# Side-chain changes in a nanobody designed against inosine/xanthosine triphosphatase

The target is inosine/xanthosine triphosphatase from candidate-phyla bacteria.

Target sequence: MKFFVASKNPVKINAVISAIKKEFPNSSVEGFEVDSAVSAQPMSDEETRQGALNRAKNLRVLLIKQEVIEPKEEVLCIGLEGGVFHPDFAKSKNELWSTVWAVAIDHNNQSYFSNGARFPSPQFLSDMILAGEEMGPALGRHLQDPDLRKKSGMIGFITNHFTNRTDEYESVVKIAIGLWYGRDCVLTK

Starting nanobody (numbered sequentially, not by an antibody scheme): QVQLQESGGGLVQAGGSLRLSCAASGSTRDILNMGWYRQAPGKEREFVAGISYLGDTKYADSVKGRFTISRDNDTVYLQMNSLKPEDTAVYYCAASTLVDAYLESLMKYWGQGTQVTVSS

Predicted complex (target, then binder):
């Protein structure tokens, strides 16, 4: 089985490797950079979900155009997108929560979606994002650690390293791939 | 950098046909969708037809059944049949790095346009 990731970011690639390791120990995972039409900092749940879908769709067509895969070759194309949103239950317009979406697209162009755990962003970060900054670079400058987005991410910082960005992505993408893996278990009409 | 070159415009009588061509050159690796837009004098530019790299097509309702878009690698063609005076416009070739791009704002590259004039 071959898995392709719509990113060269090692955190996203390693998350997919970890997610499939038990069920697909002999598979390949390869990352490709794709051009994305969504904002570099998605500002809604719907924009974030669409970004993940765009990445996976563009990856599949790009791989076919570059002759990396055949049009009907049994592969999985993975999109991962992080962003923020304003939840309906928030008491302030400035309250932003983190969201992560994963999508898997198979050789039949069928999409399988997953959304990860949602949690509040610290107010100082929410303020910077609302002022137009991207989360990763903003946090990296605040902590004087430019590599933060490639390592632990915001979730690593706010949890004092109890968890990290790779574990966050792994949990989301494992469910998206799992929905594909178990697709024949669902009795549908 | 991608460059788009249109050809095939001109003057034709109502009921006639024209075939437009658009060749993409340069760094075309990431182009996944190409299409045609048109702008009549005093009107907004509007979508005409689009085609993905895999051959999926979309048409504006005003041209369905009369226009056919096709693709050969990074060259796109628009066969325009049963032309009407209302089809008179500057036709622009456009390209996107998104496979499902049909909105003007999602197009990354634009040609200079070719005039199509349909006389009554």
């Amino acid at each position: 089985m071959k898995f392709f990731v719509a990113s060269k970011n090692p955190v996203k690639i390693n998350a997919v490797i970890s997610a499939i390791k038990k069920e697909f120990p002999n598979s390949s995972v390869e990352g490709f950079e794709v051009d994305s039409a969504v904002s570099a900092q998605p500002m809604s749940d719907e924009e974030t979900r669409q970004g993940a879908l765009n990445r996976a769709k563009n990856l599949r067509v790009l791989l076919i155009k570059q002759e990396v895969i055949e049009p009907k070759e049994e592969v999985l194309c993975i999109g991962l997108e992080g962003g923020v949103f304003h939840p309906d239950f928030a008491k302030s317009k400035n309250e932003l929560w983190s969201t992560v979406w994963a999508v898997a697209i198979d050789h039949n162009n069928q999409s399988y979606f997953s959304n990860g755990a949602r949690f509040p962003s610290p107010q100082f970060l929410s303020d910077m994002i609302l002022a137009g900054e991207e989360m990763g670079p903003a946090l990296g400058r605040h902590l004087q650690d430019p590599d933060l987005r490639k390592k632990s991410g915001m979730i690593g910082f706010i949890t004092n390293h109890f968890t990290n960005r790779t574990d966050e992505y792994e949990s989301v993408v494992k469910i998206a791939i799992g929905l594909w893996y178990g697709r024949d278990c669902v009795l549908t009409k | 950098q991608v460059q788009l070159q249109e050809s095939g415009g001109g003057l034709v009588q109502a009921g006639g046909s024209l075939r437009l061509s658009c060749a993409a050159s340069g760094s075309t690796r990431d182009i996944l969708n190409m299409g045609w837009y048109r702008q009549a004098p005093g009107k907004e530019r509007e979508f005409v037809a689009g085609i993905s790299y895999l051959g999926d097509t979309k048409y504006a309702d005003s041209v369905k059944g009369r226009f056919t878009i096709s693709r050969d690698n990074d060259t796109v063609y628009l066969q325009m049949n049963s032309l009407k005076p209302e089809d008179t416009a500057v036709y622009y070739c456009a390209a996107s790095t998104l496979v499902d791009a049909y909105l003007e704002s999602l197009m990354k590259y634009w040609g200079q346009g070719t005039q199509v004039t349909v006389s009554s």

All structures and shifts in binding described here are computed predictions, and none has been confirmed by measurement.

## 1. D100->N

In the starting nanobody, which is the first baseline, D100 of CDR3 forms a salt bridge with target K57. The prediction flags D100->N for a possible large affinity loss. The variant cannot be placed reliably on the target. Asparagine keeps the shape of aspartate without its charge, so the charge pairing probably matters.

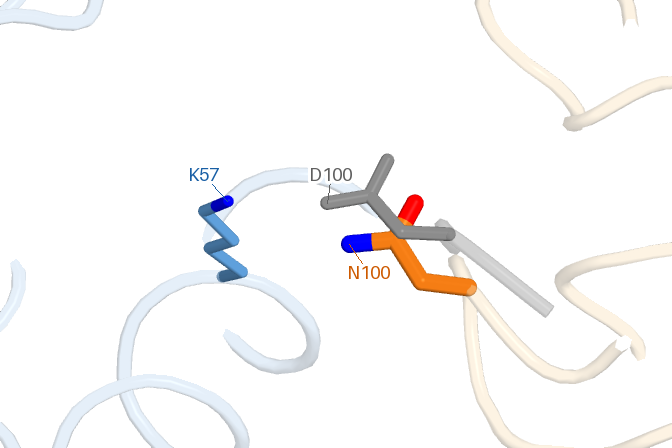
D100->N beside target K57, with the old side chain gray, the new one orange and target residues blue. These views use one predicted model apiece and draw its polar contacts as dashes; a bond that most other predictions lack is treated as absent in the text.

## 2. T97->I

T97 in CDR3 hydrogen-bonds to target D35 and rests against it. Introducing T97->I is predicted to lower binding. The pose becomes uncertain, plausibly because isoleucine has no hydroxyl to offer the carboxylate.

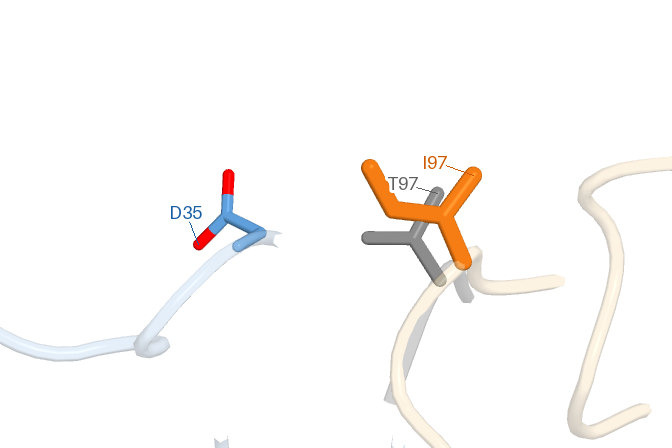
T97->I beside target D35.

## 3. D30->G and Y53->L

D30 in CDR1 grazes target L62, while Y53 in CDR2 lies against target V61 and K65. All told, this variant is expected to bind much more weakly. No dependable pose emerges. Losing the broad aromatic face or loosening CDR1 with glycine could each be responsible.

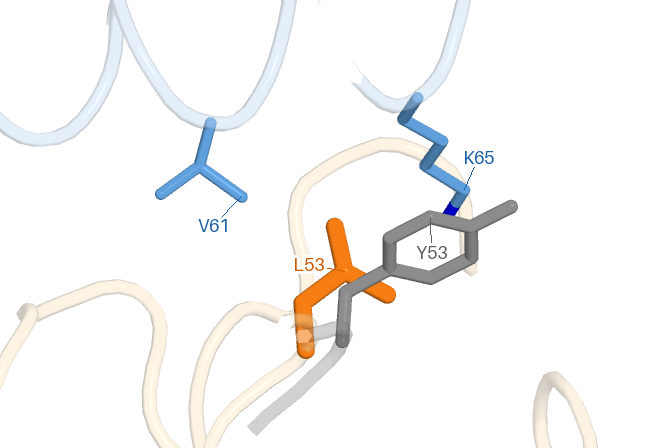
Y53->L with target V61 and K65.

## 4. L54->W and K108->I

L54 in CDR2 sits on target V61 and I64, and K108 in CDR3 brushes target D35. The modeled pair appears to impair binding severely. Its placement is unresolved. Tryptophan may crowd the hydrophobic patch, although isoleucine also removes a positive charge near an acid.

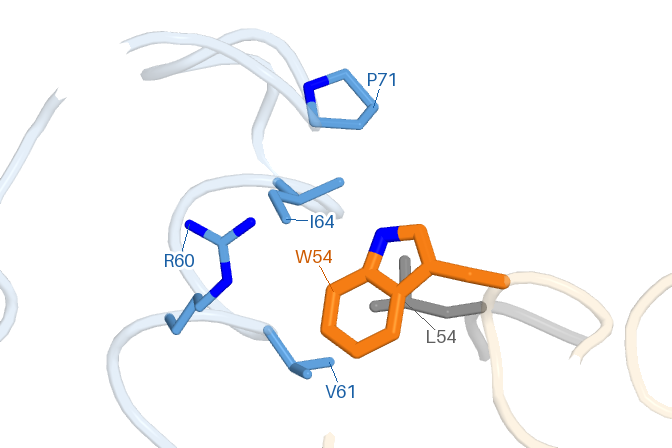
L54->W among target R60, V61, I64 and P71.

## 5. V99->Q

V99 in CDR3 nestles against target K57 and V61, with a backbone hydrogen bond to target N58. V99->Q is flagged for a possible loss of predicted affinity. The model settles on no clear pose. A long polar side chain probably fits this spot less well than compact, nonpolar valine.

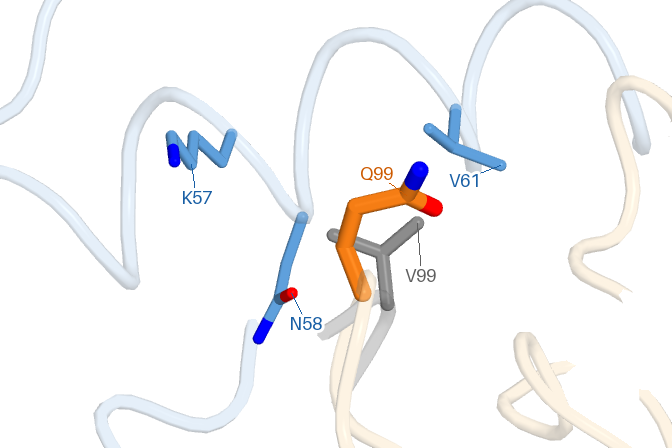
V99->Q with target K57, N58 and V61.

## 6. D30->S and V99->A

These changes alter the binder's marginal contact with target L62 and its packing against target K57 and V61, respectively. Introducing them is predicted to lower binding. The complex is poorly defined. Alanine may underfill the space valine occupies, but its effect cannot be separated from that of serine.

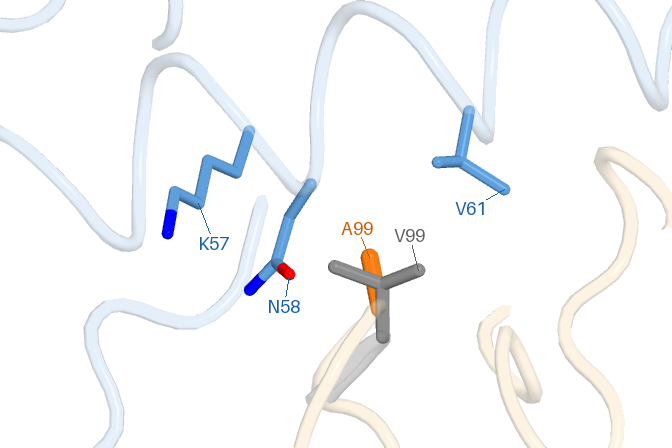
V99->A with target K57, N58 and V61.

## 7. D30->N and L54->V

Binder D30 skims target L62, and binder L54 covers target V61 and I64. All told, the variant is predicted to bind more strongly, and it becomes the baseline.

V54 keeps the same partners, while N30 lightly touches target L62 and Q66. Binder R29 trades packing against target Q66 for a hydrogen bond, and binder T97 loses its packing on target D35 but stays hydrogen-bonded. A snugger fit at 54 or the loss of charge at 30 could explain the gain.

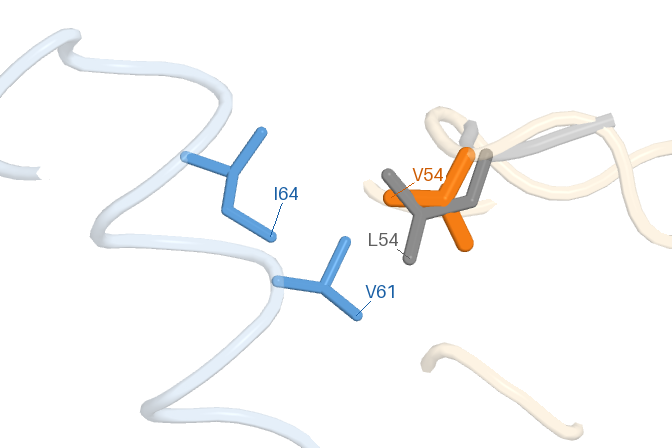
L54->V with target V61 and I64.

## 8. L32->W and L98->H

In the new baseline, L32 of CDR1 contacts target N58, V61 and L62, and L98 of CDR3 contacts target D35 and A37. As modeled, the changes appear to impair binding greatly. No trustworthy pose results, perhaps because one or both rings are hard to accommodate where leucine fits.

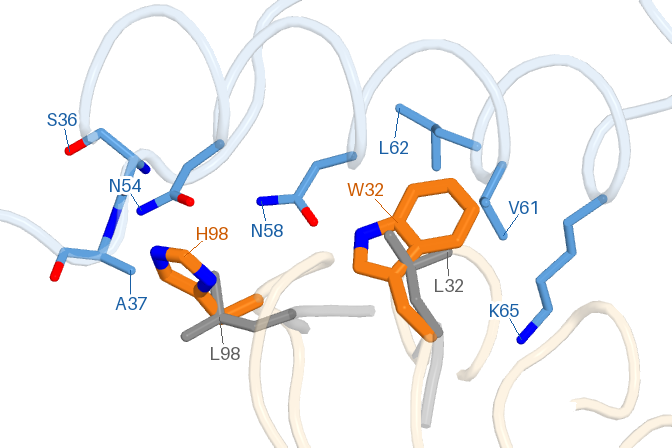
L32->W and L98->H laid onto the baseline pose, near target A37, N58, V61 and L62.

## 9. L98->F and D100->S

Binder L98 rests on target D35 and A37, and binder D100 pairs with target K57. The prediction flags this combination for a possible affinity loss. F98 keeps leucine's contacts and adds target S36, but S100 makes no lasting contact. The missing salt bridge is the likely cost, in line with design 1.

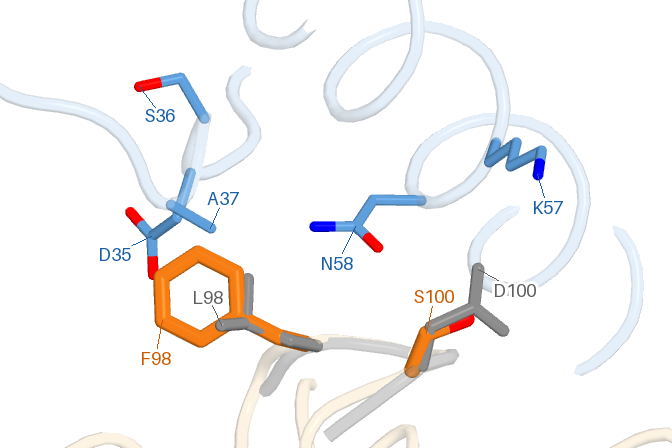
L98->F and D100->S with target D35, S36, A37 and K57.

## 10. R29->Q and L32->V

R29 in CDR1 hydrogen-bonds to target Q66, and binder L32 lies across target N58, V61 and L62. Introducing both changes is expected to lower binding sharply. The binder's position becomes uncertain. Both replacements are shorter, and either may fail to reach its partners.

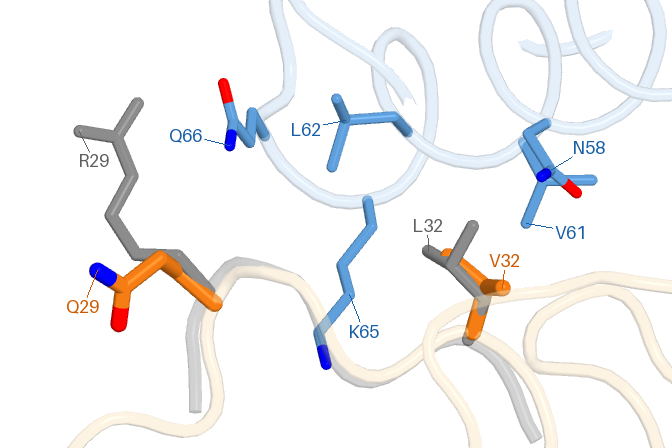
R29->Q and L32->V with target N58, V61, L62 and Q66.

## 11. T28->V and Y53->L

T28 in CDR1 makes a backbone hydrogen bond to target K65, against which binder Y53 also leans. All told, the variant is predicted to bind far more weakly. It has no well-defined pose. Valine retains the backbone groups, and Y53->L recurs from design 3, so suspicion falls on the lost ring without proving the case.

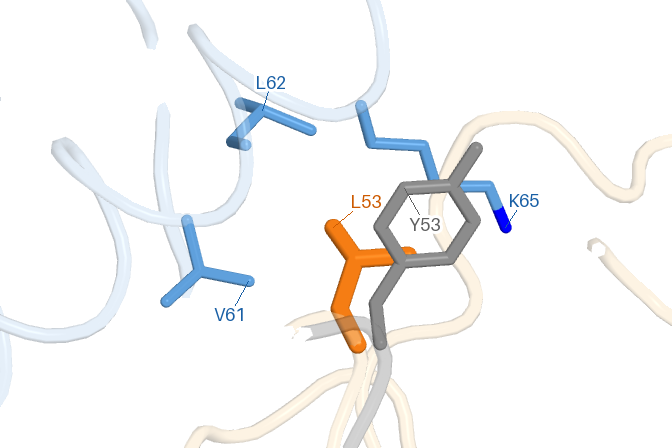
Y53->L laid onto the baseline pose, with target V61, L62 and K65.

## 12. Y53->A and V54->D

These CDR2 neighbors contact target K65 (Y53) and target V61 and I64 (V54). The modeled changes appear to impair binding heavily. No reliable complex is obtained. Alanine removes most of a packing surface, and aspartate brings charge to a nonpolar patch, so either could be costly.

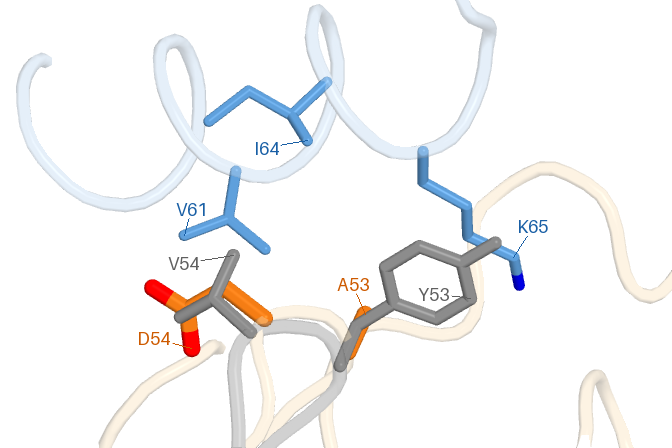
Y53->A and V54->D with target V61, I64 and K65.

## 13. L32->I and L98->V

Binder L32 touches target N58, V61 and L62, and binder L98 touches target D35 and A37. The pair is flagged as possibly neutral for predicted affinity, and the baseline stands.

Both replacements keep those contacts. Binder N30 gains a hydrogen bond to target Q66, and binder L106 settles against target A37, with no net benefit. Similar aliphatic side chains seem tolerated here, at least in combination.

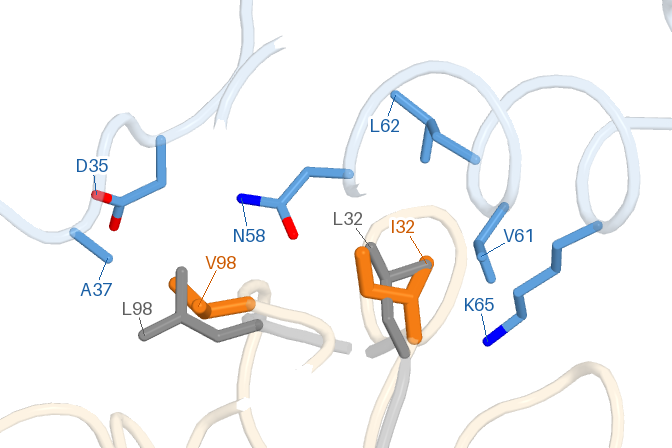
L32->I and L98->V with target D35, A37, N58, V61 and L62.

## 14. R29->I and V99->T

Binder R29 hydrogen-bonds to target Q66, and binder V99 fits against target K57 and V61. Introducing these changes is predicted to lower binding. I29 touches Q66 without a hydrogen bond, while T99 retains valine's contacts, including the backbone bond to target N58. The cost may be the lost bond at 29 or a hydroxyl in a nonpolar setting at 99.

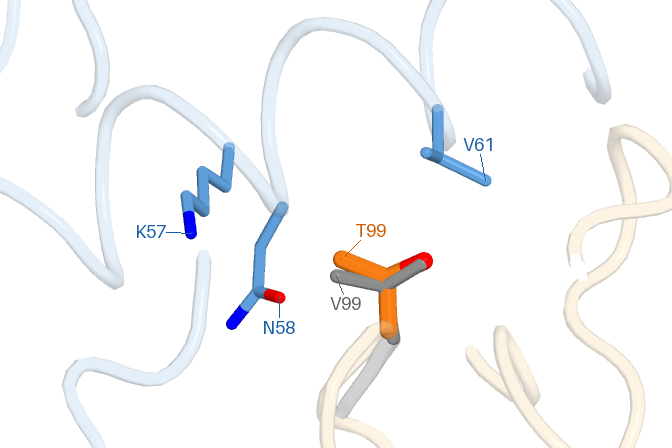
V99->T with target K57, N58 and V61.

## 15. Y53->K and T97->N

Binder Y53 lies along target K65, and binder T97 hydrogen-bonds to target D35. All told, the variant is expected to bind much more weakly. Its pose is indeterminate. The new lysine may repel K65, and asparagine may not reproduce the geometry of the threonine hydroxyl.

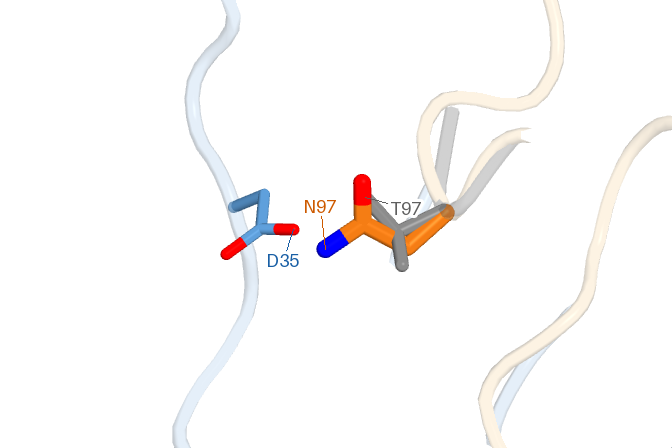
T97->N laid onto the baseline pose, beside target D35.

## 16. I31->L and Y53->H

I31 in CDR1 contacts target K65 through a backbone hydrogen bond, and binder Y53 does so through packing. In the model, the pair appears to impair binding markedly. No convincing pose is found. Histidine may be too small and polar to replace tyrosine, or leucine may reshape CDR1.

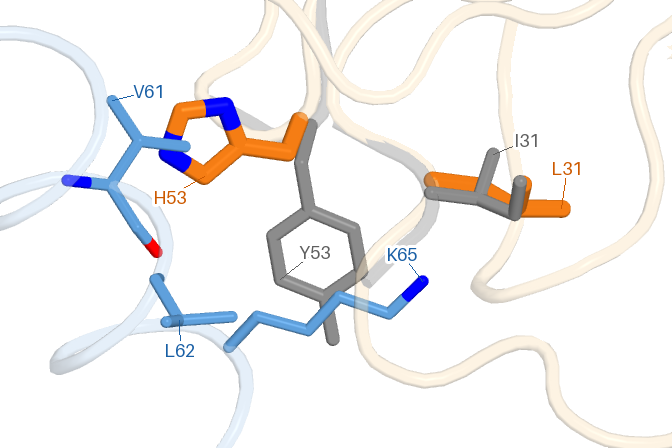
I31->L and Y53->H laid onto the baseline pose, with target V61, L62 and K65.

## 17. L98->N

Binder L98 rests against target D35 and A37. The prediction flags L98->N for a possible large affinity gain, and the variant becomes the baseline.

N98 stays against target A37, leaves target D35 and hydrogen-bonds to target N58. Binder K108 also forms a salt bridge with D35. An amide probably suits these polar surroundings because it can make a hydrogen bond that leucine, valine and phenylalanine side chains cannot.

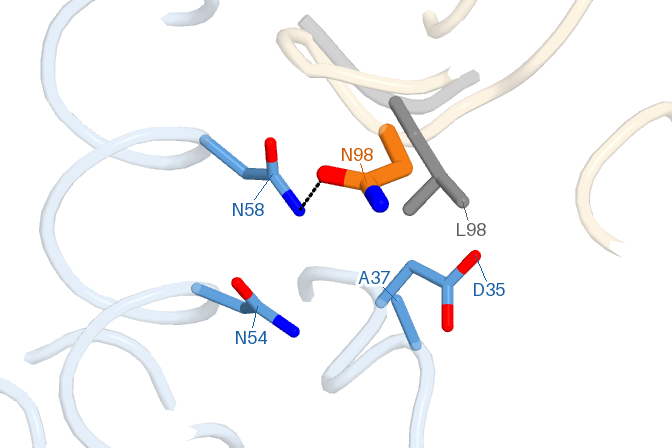
L98->N with target D35, A37, N54 and N58.

## 18. L103->S and M107->I

Neither L103 nor M107, both in CDR3, makes persistent contact with the target. Introducing the two changes is predicted to raise binding, and both are kept. The new residues also lack steady target contacts, so contacts do not explain the gain. An effect on loop shape is possible.

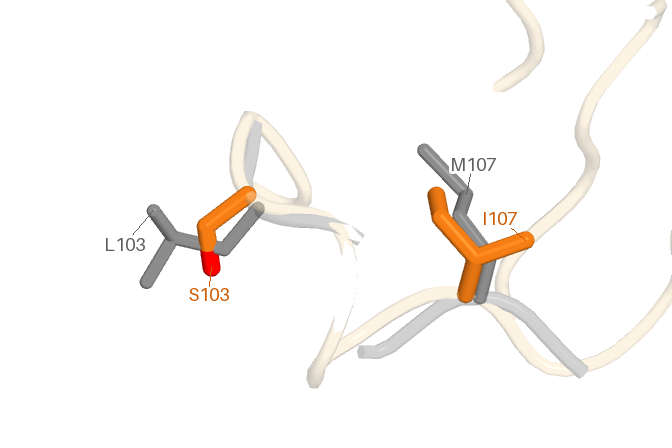
L103->S and M107->I, with no target residue near enough to be drawn.

## What the predictions favor for this target

Design 18 is the best overall, carrying D30->N, L54->V, L98->N, L103->S and M107->I. Its interface is modeled with confidence, and its predicted binding is far stronger than that of the starting nanobody.

Final sequence: QVQLQESGGGLVQAGGSLRLSCAASGSTRNILNMGWYRQAPGKEREFVAGISYVGDTKYADSVKGRFTISRDNDTVYLQMNSLKPEDTAVYYCAASTNVDAYSESLIKYWGQGTQVTVSS

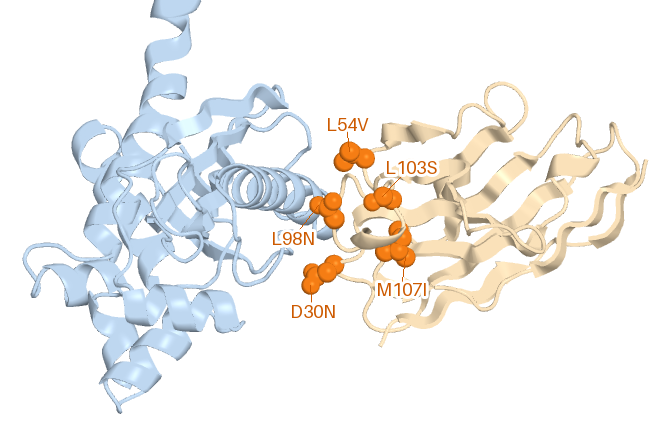
The whole final complex, with the target pale blue, the binder pale orange and side chains that differ from the start as orange spheres.

The site is a helical surface running from target N54 to Q66, together with loop residues D35 and A37. The clearest predicted preferences, each tested by a single change, lie in binder CDR3. They are a threonine hydroxyl at 97 for target D35, an amide at 98 for target N58, compact valine at 99 against target K57 and V61, and a negative charge at 100 for K57.

Paired changes give less certain guidance. They favor leucine or isoleucine at binder position 32 and a modest aliphatic side chain at 54, covering the patch formed by target V61, L62 and I64. They also support keeping binder R29 beside target Q66 and binder Y53 on target K65. That lysine is further held by the backbones of binder T28 and I31 and by a salt bridge from framework D74, which is never varied.

The predictions argue against neutralizing binder D100, removing the T97 hydroxyl or making position 99 polar. More tentatively, they disfavor replacing Y53, placing tryptophan at 32 or 54, and putting an acid at 54.